Target, a bacterial 3'-5' exoribonuclease Rv2179c-like domain-containing protein: MKNIMLDIETLGSSSNAAIISIGAVYFDKQGLGREFYRNIDFDSSLLAGGTVCGETLKWWFQQNEYARSSLLTNQKPLRDVLIEFREFCAPDAKVWGNGVGFDNTILASAYKRLYMNTPWAFYNDRCYRTIKNLFSDIELERLGIHHNALDDAKSQANHLIAIANQYGVEL

Starting nanobody (VHH): QVQLQESGGGLVQAGGSLRLSCAASGSTSSINEMGWYRQAPGKQRELVAVIDAGLLTYADSVKGRFTISRDNAKNTVYLQMDSLRPEDTAVYYCNAVRYKYFEKDYWGQGTQVTVSS

Backbone model:
Amino acid sequence: MKNIMLDIETLGSSSNAAIISIGAVYFDKQGLGREFYRNIDFDSSLLAGGTVCGETLKWWFQQNEYARSSLLTNQKPLRDVLIEFREFCAPDAKVWGNGVGFDNTILASAYKRLYMNTPWAFYNDRCYRTIKNLFSDIELERLGIHHNALDDAKSQANHLIAIANQYGVEL
Amino acid sequence: QVQLQESGGGLVQAGGSLRLSCAASGSTSSINEMGWYRQAPGKQRELVAVIDAGLLTYADSVKGRFTISRDNAKNTVYLQMDSLRPEDTAVYYCNAVRYKYFEKDYWGQGTQVTVSS
């Protein structure tokens, strides 16, 4: 398996937004593999230069309690989580975002602000959102808690697998 | 509030070329993705090309003939259409997308491209 579906949760929408959760799952046409799920201490993400958007904060206050409370469990400092994700990410992995200009861009920005190399090469950026839009007749089936980073990553990976199996999209 | 204005459409013979432009104005700092869709008479609107953070994606029907590019300083996206075919005849729409958590699509009014044999 060399495909990773990435889903992050943030306190903003800019390229330098504070990351508060990372969910990722390995996958291929046969199914899902290893999982990564970490919540990030909010202050550590802010102190590393991550930004907050008031509209995004208001949006979080409007979500159901389970979505919000899942962010508060087992938090770790941002640097520690980025080191762990680097160990999780194979150097030749293709990293799929929803879209790439959000998930991949914001995560790479966090690595850069902490003077760390991103663990995947930029030419391995992939965009799940675009493939979803090209093959819109196959619908997403959500698993678990909507806006939980790992649950969303798994749902998106399963959706992309279904598209790839039906239409022959190269993973 | 984002407004999109397309230009560059017109009538062209098969095998010819056109370049479409789409200028974005308003609150453009929130835009993540820009792209082009088209709708032929009696058909559903379909994706042609998108650009997001330097990643380019094309529909199979246009690969090798169309090239999308973006000038971030001008907030403008371009579609270079080469080797045009009669089946490329459609209204071409510029699209801009704001991602998570306030996902929103913005659409231009469209520009007609007509390819004659």

Residues are numbered sequentially along each chain, not by an antibody numbering scheme. Every structure and outcome here comes from computer prediction, and none from a laboratory measurement.

The site has two neighbouring parts. In one, the target's acidic strand residues D7 and E9 lie near a helix bearing E55, T56, W59 and W60. The binder's CDR3 reaches in here: K100 forms salt bridges with D7 and E9 and a hydrogen bond to the backbone of I8, while Y101 and F102 lie against the helix. The other part includes the target's G99 to F102, R126, R129, T130 and L134. It meets the binder's Y99 from CDR3, D52, L55 and T57 from CDR2, and L47 from the framework.

Each mutant is built on and compared with the template, the best design up to that point. Mutations always refer to the binder.

## Mutant 1: L55->F

With L55->F in CDR2, computed binding goes down. Leucine rests against the target's V100 and R126. Phenylalanine keeps the V100 contact but trades R126 for D125. Both side chains are hydrophobic, so shape is the likely difference: a rigid ring may fit less well than a branched chain, and it makes a poor partner for aspartate. The template keeps L55.

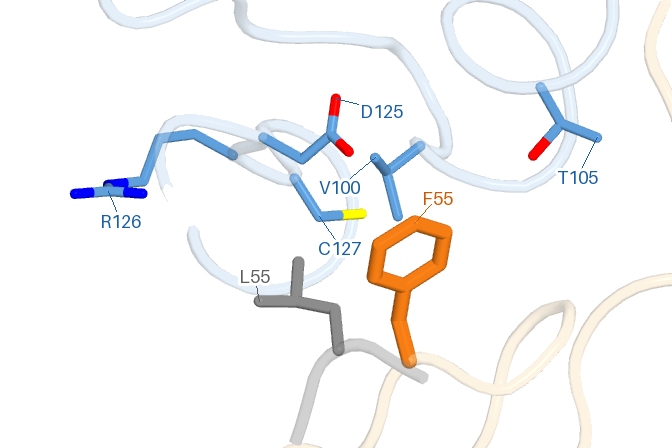
L55->F beside target V100, D125 and R126, with the old side chain in gray, the new one in orange and target residues in blue. Here and below, any dashes link polar atoms that lie close in one sampled model; the text follows the consensus of the predictions, so the two can differ.

## Mutant 2: Y101->L

The CDR3 mutation Y101->L is predicted to be very harmful. Tyrosine hydrogen-bonds to the target's E9 and the backbone of T10, lies against T56, W59 and W60, and bonds to W59 through its own backbone. With leucine, the model cannot place the binder reliably. This spot appears to need both an aromatic ring for the tryptophans and a hydroxyl for the polar groups, and leucine has neither. Y101 stays.

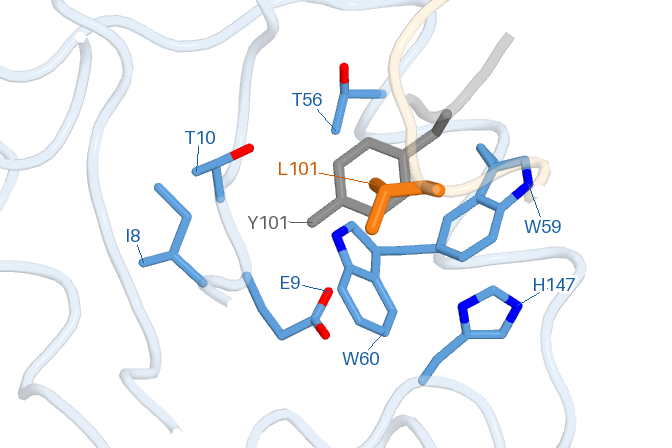
Y101->L among target E9, T10, T56, W59 and W60.

## Mutant 3: V97->W

V97->W, near the start of CDR3, ranks higher. Valine only grazes the target's R129, whereas tryptophan reaches both R129 and G99. A broad indole ring is well suited to lying against arginine, which may explain the gain.

Its neighbours adjust. The binder's Y99 leaves target G99 and R129 for a contact with S13 and a hydrogen bond to T56, and the binder's F102 loses touch with target W59. This mutant becomes the template.

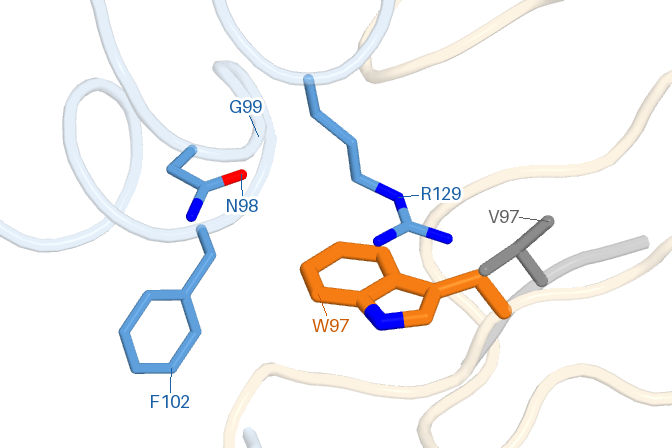
V97->W next to target G99 and R129.

## Mutant 4: D52->P, L55->F, E103->Q

Together, D52->P and L55->F in CDR2 and E103->Q in CDR3 send computed binding sharply down. D52 contacts the target's V100 and hydrogen-bonds to the backbone of G101; proline has no side-chain group for that bond and merely brushes G101. Position 55 moves from target V100 to Y123. Position 103 stays marginal, skimming target W59 and H147 before, and H146 and H147 after.

A disturbed CDR2 is a plausible cause. L55->F was unfavourable alone, but each mutation's share of this larger loss is unknown. The template is unchanged.

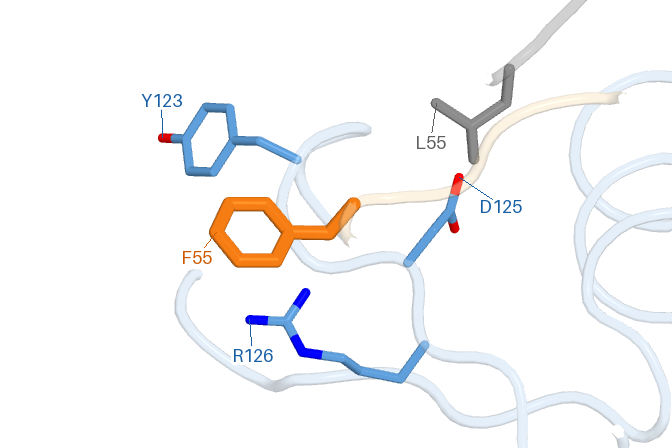
L55->F near target Y123, D125 and R126, with the old binder laid onto the new pose.

## Mutant 5: D52->G, R98->L, K100->R

The combination of D52->G, R98->L and K100->R ranks far lower. No dependable pose emerges, so only the old contacts can guide us. Glycine removes the side chain that meets target V100 and G101, and leucine cannot make R98's salt bridge with target E55. Arginine preserves the charge of K100, but its wider tip may not fit among target D7, I8 and E9. The three effects cannot be separated, and none of the mutations is adopted.

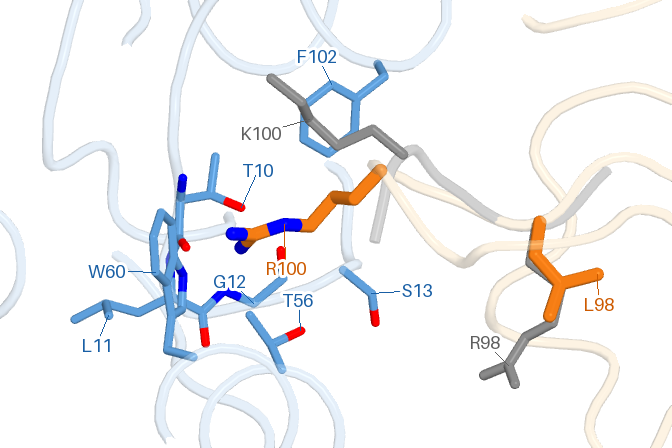
K100->R and R98->L near target T10, S13, T56 and F102, with the mutant laid onto the template's pose.

## Mutant 6: D52->N, Y99->H, K100->R

D52->N, Y99->H and K100->R are jointly predicted to weaken binding greatly. Each looks conservative, yet the binder's position on the target becomes uncertain. Asparagine drops the charge of D52, histidine shrinks the ring that touches target S13 and F102 and bonds to T56, and arginine enlarges the partner of target D7 and E9.

Mutants 5 and 6 both alter D52 and K100, which casts suspicion on those positions without singling out either. The template stands.

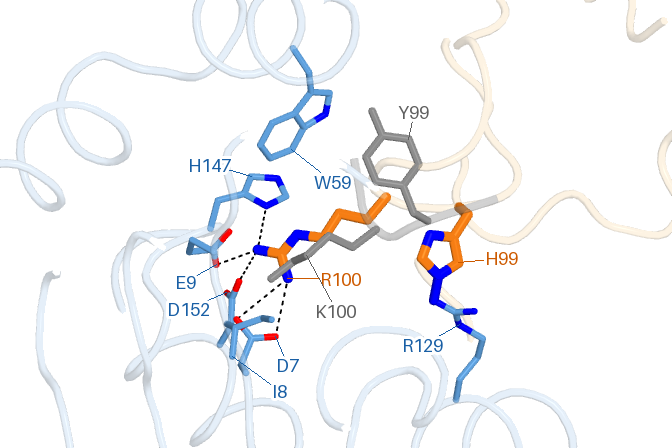
K100->R and Y99->H with target D7, I8, E9, W59 and R129.

## Mutant 7: R98->Y

Computed binding falls steeply with R98->Y in CDR3. Arginine pairs with the target's E55, while tyrosine finds no stable partner. The binder's L55 picks up target C127, evidently without compensating. This comparison alone cannot tell whether the cost comes from removing the charge or from introducing a bulky ring. The mutation is dropped.

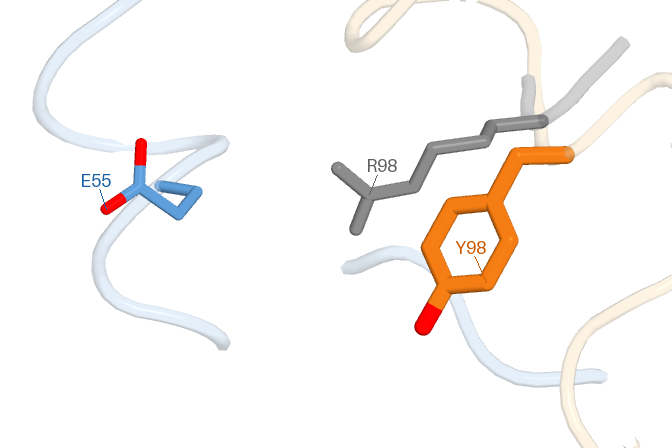
R98->Y and target E55.

## Mutant 8: S30->I, E33->A, W97->V

S30->I and E33->A in CDR1, combined with the reversion W97->V, are predicted to be helpful. The old residues all reach the target: S30 lightly touches S13, E33 forms a salt bridge with R129, and W97 covers G99 and R129. None of their replacements makes a lasting contact, and the binder's D105 also loses a salt bridge to R129. Meanwhile the binder's Y99 leaves target S13 and T56 and returns to G99, G101 and R129.

These contacts do not readily explain the gain. The mutant differs from the starting design only at positions 30 and 33, so that pair is favourable with V97, though neither member can be credited alone. All three mutations pass into the template.

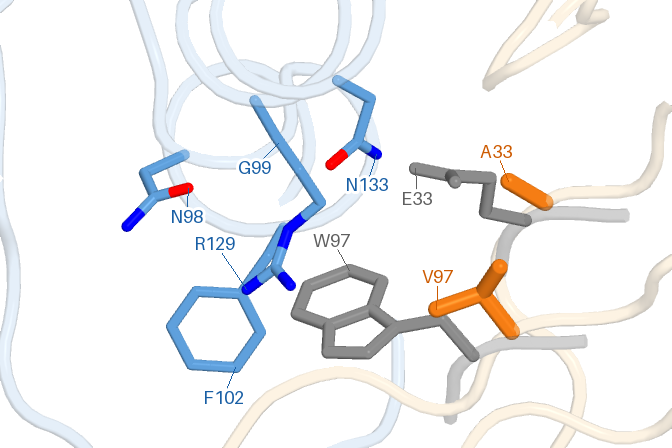
W97->V and E33->A near target G99, R129 and N133.

## Mutant 9: R98->Y

On the new template, R98->Y again ranks much lower. The salt bridge to target E55 gives way to a glancing contact with R129. The binder's D52 gains a salt bridge to R129, and its Y99 swings from target G99, G101 and R129 to S13 and T56. Tyrosine has now fared badly beside both W97 and V97, so crowding by tryptophan cannot be the whole explanation. R98 remains.

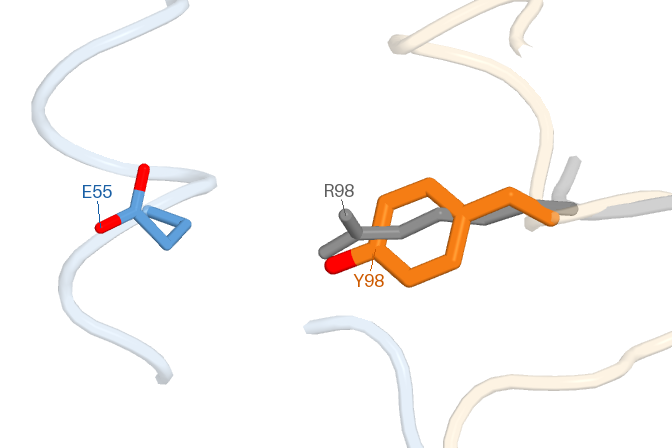
R98->Y shown with target E55.

## Mutant 10: R98->L

With R98->L, computed binding goes up. Leucine also gives up target E55 and makes only slight contact with R129, so the apparent gains lie elsewhere. The binder's N32 now hydrogen-bonds to target R129 and the backbone of G101, and its D52 forms a salt bridge with R129. Its Y99 lets go of target G99, G101 and R129, and lies against S13, S14 and F102.

The E55 salt bridge is therefore dispensable here. The D52 salt bridge also appeared with tyrosine, but the N32 bonds did not. Perhaps the smaller leucine lets the loops settle in a way that a ring prevents. R98->L was also part of mutant 5, a reminder that a combination says little about any one member. L98 joins the template.

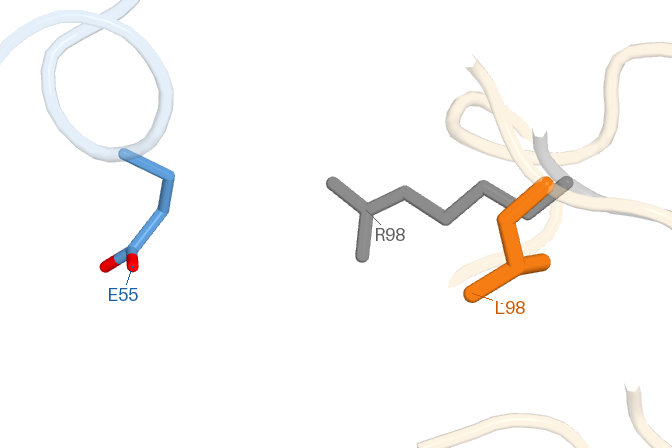
R98->L and target E55.

## Mutant 11: L55->F

In this background, L55->F is predicted to be strongly harmful. As in mutant 1, the ring keeps target V100 and exchanges R126 for D125. Two other contacts also disappear, binder L47 with target N133 and binder E103 with target W59. Their spread suggests that a poor fit in CDR2 nudges the whole nanobody. Leucine is retained.

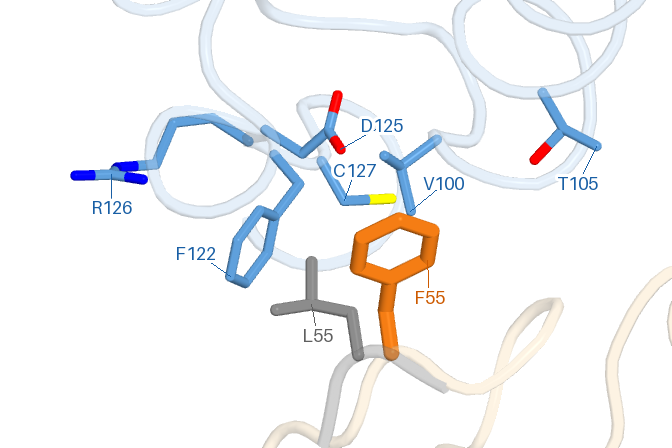
L55->F alongside target V100, D125 and R126.

## Mutant 12: Y99->S

The CDR3 mutation Y99->S ranks well below the template. Tyrosine spans the target's S13, S14 and F102, whereas serine reaches only S13, albeit with a hydrogen bond. The binder's Y101 picks up target F102, but its N32 loses the bond to target G101 and its E103 detaches from target W59. A small polar group seems unable to replace the ring's broad surface. Y99 is kept.

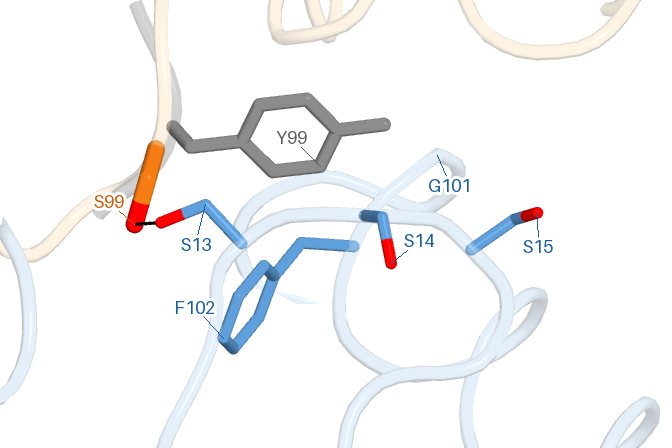
Y99->S beside target S13, S14 and F102.

## Mutant 13: Y99->D

Y99->D is predicted to weaken binding severely. Aspartate holds none of tyrosine's contacts, and the binder shifts. Its D52 now pairs with target K132 and R142 and its A53 touches K132, while N32 loses target G101 and L47 loses target N133 and L134. A short, charged side chain is probably a poor match for this uncharged patch, and the new salt bridges do not make up for it. The template is unaltered.

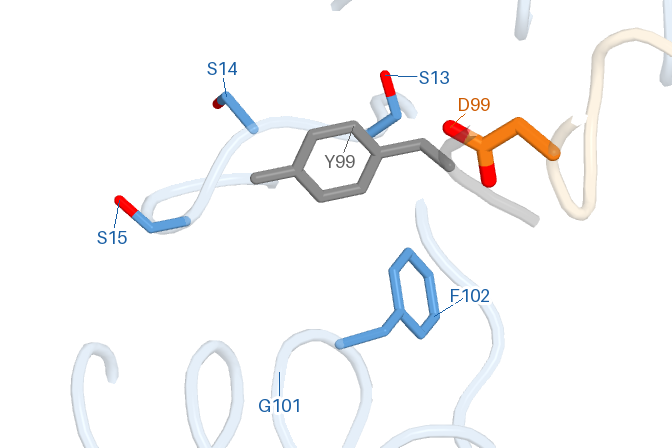
Y99->D near target S13, S14 and F102.

## Mutant 14: V50->Q, L55->H, Y99->L

Computed binding drops a long way with V50->Q and L55->H in CDR2 plus Y99->L in CDR3. The prediction settles on no trustworthy pose. The first two mutations put polar groups where hydrophobic side chains meet target T130, V100 and R126, and the third removes the ring from target S13, S14 and F102. Any of them could contribute, and none is carried forward.

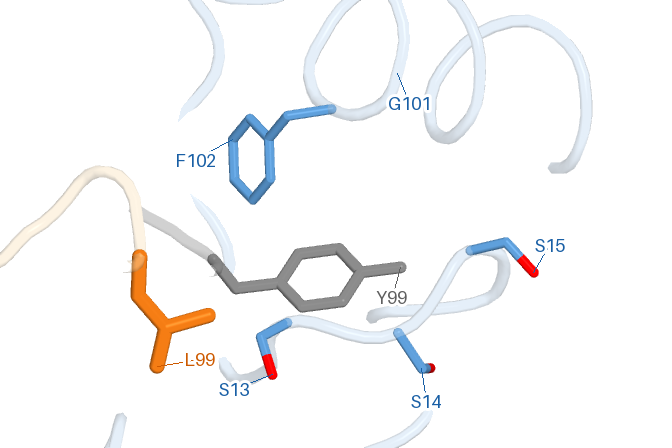
Y99->L with target S13, S14, G101 and F102.

## Mutant 15: Y99->L

By itself, Y99->L also ranks far lower. Again the binder cannot be placed with confidence, so this mutation could suffice to explain mutant 14. Polar, acidic and aliphatic replacements have each fared badly. The inference is that the patch formed by target S13, S14 and F102 needs the reach and flat face of tyrosine, and that hydrophobicity is not enough. Y99 stays.

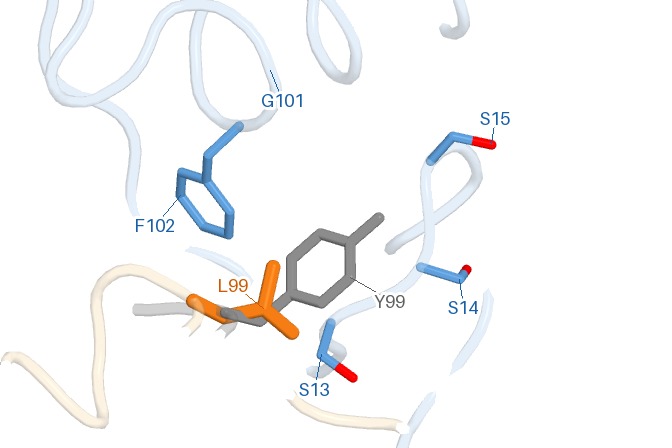
Y99->L at the target's S13, S14 and F102.

## Mutant 16: I30->R, A53->G, L55->I

I30->R in CDR1, with A53->G and L55->I in CDR2, is predicted to do great harm to binding. No reliable complex is obtained. In the template, I30 has no persistent target contact, A53 just reaches target G101 and T105, and L55 sits on target V100 and R126. Glycine may loosen CDR2, isoleucine branches closer to the backbone than leucine, and arginine adds a charge, but the cause is unresolved. All three are set aside.

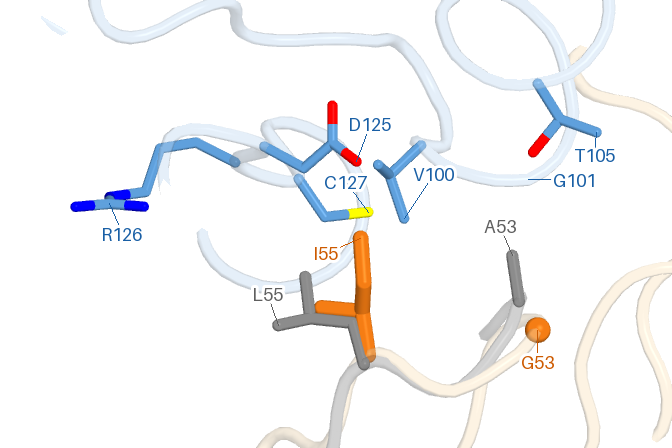
L55->I and A53->G near target V100, G101, T105 and R126, with the mutant laid onto the template's pose.

## The final design

The best design overall is mutant 10: QVQLQESGGGLVQAGGSLRLSCAASGSTSIINAMGWYRQAPGKQRELVAVIDAGLLTYADSVKGRFTISRDNAKNTVYLQMDSLRPEDTAVYYCNAVLYKYFEKDYWGQGTQVTVSS

It differs from the start by S30->I, E33->A and R98->L. It ranks far higher, and its interface is predicted with confidence. None of the three new side chains makes substantial contact with the target, so they probably act through their neighbours.

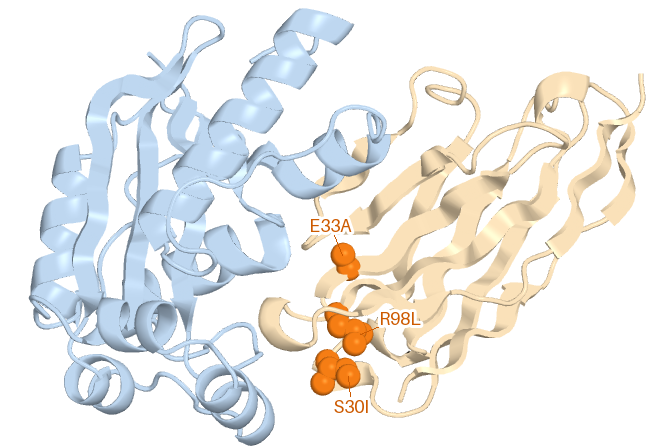
The whole final complex, with the target in pale blue, the binder in pale orange and the side chains that differ from the start as orange spheres.

## What the target wants

The predictions favour a CDR3 with two tyrosines flanking a lysine. Y99 covers target S13, S14 and F102, and Y101 combines packing on target W59 and W60 with hydrogen bonds to E9 and T10. K100 supplies positive charge to target D7 and E9, although it was never varied alone. The binder's F102 and E103 extend the interface to target E55 and W59.

In the other part of the site, the predictions favour leucine at binder position 55 against target V100 and R126. The best design also uses small polar side chains, N32 and D52, to engage target R129 and the G101 backbone, while L47, V50 and T57 cover target T130, N133 and L134. At position 98, leucine is preferred to arginine in the background of I30 and A33.

The changes to avoid are phenylalanine at 55, tyrosine at 98, and smaller non-aromatic residues at 99 or 101. Altering D52 or K100 calls for caution, since every combination that did so ranked far lower. Salt bridges need not be preserved for their own sake: those from binder positions 33 and 98 were both lost as computed binding rose.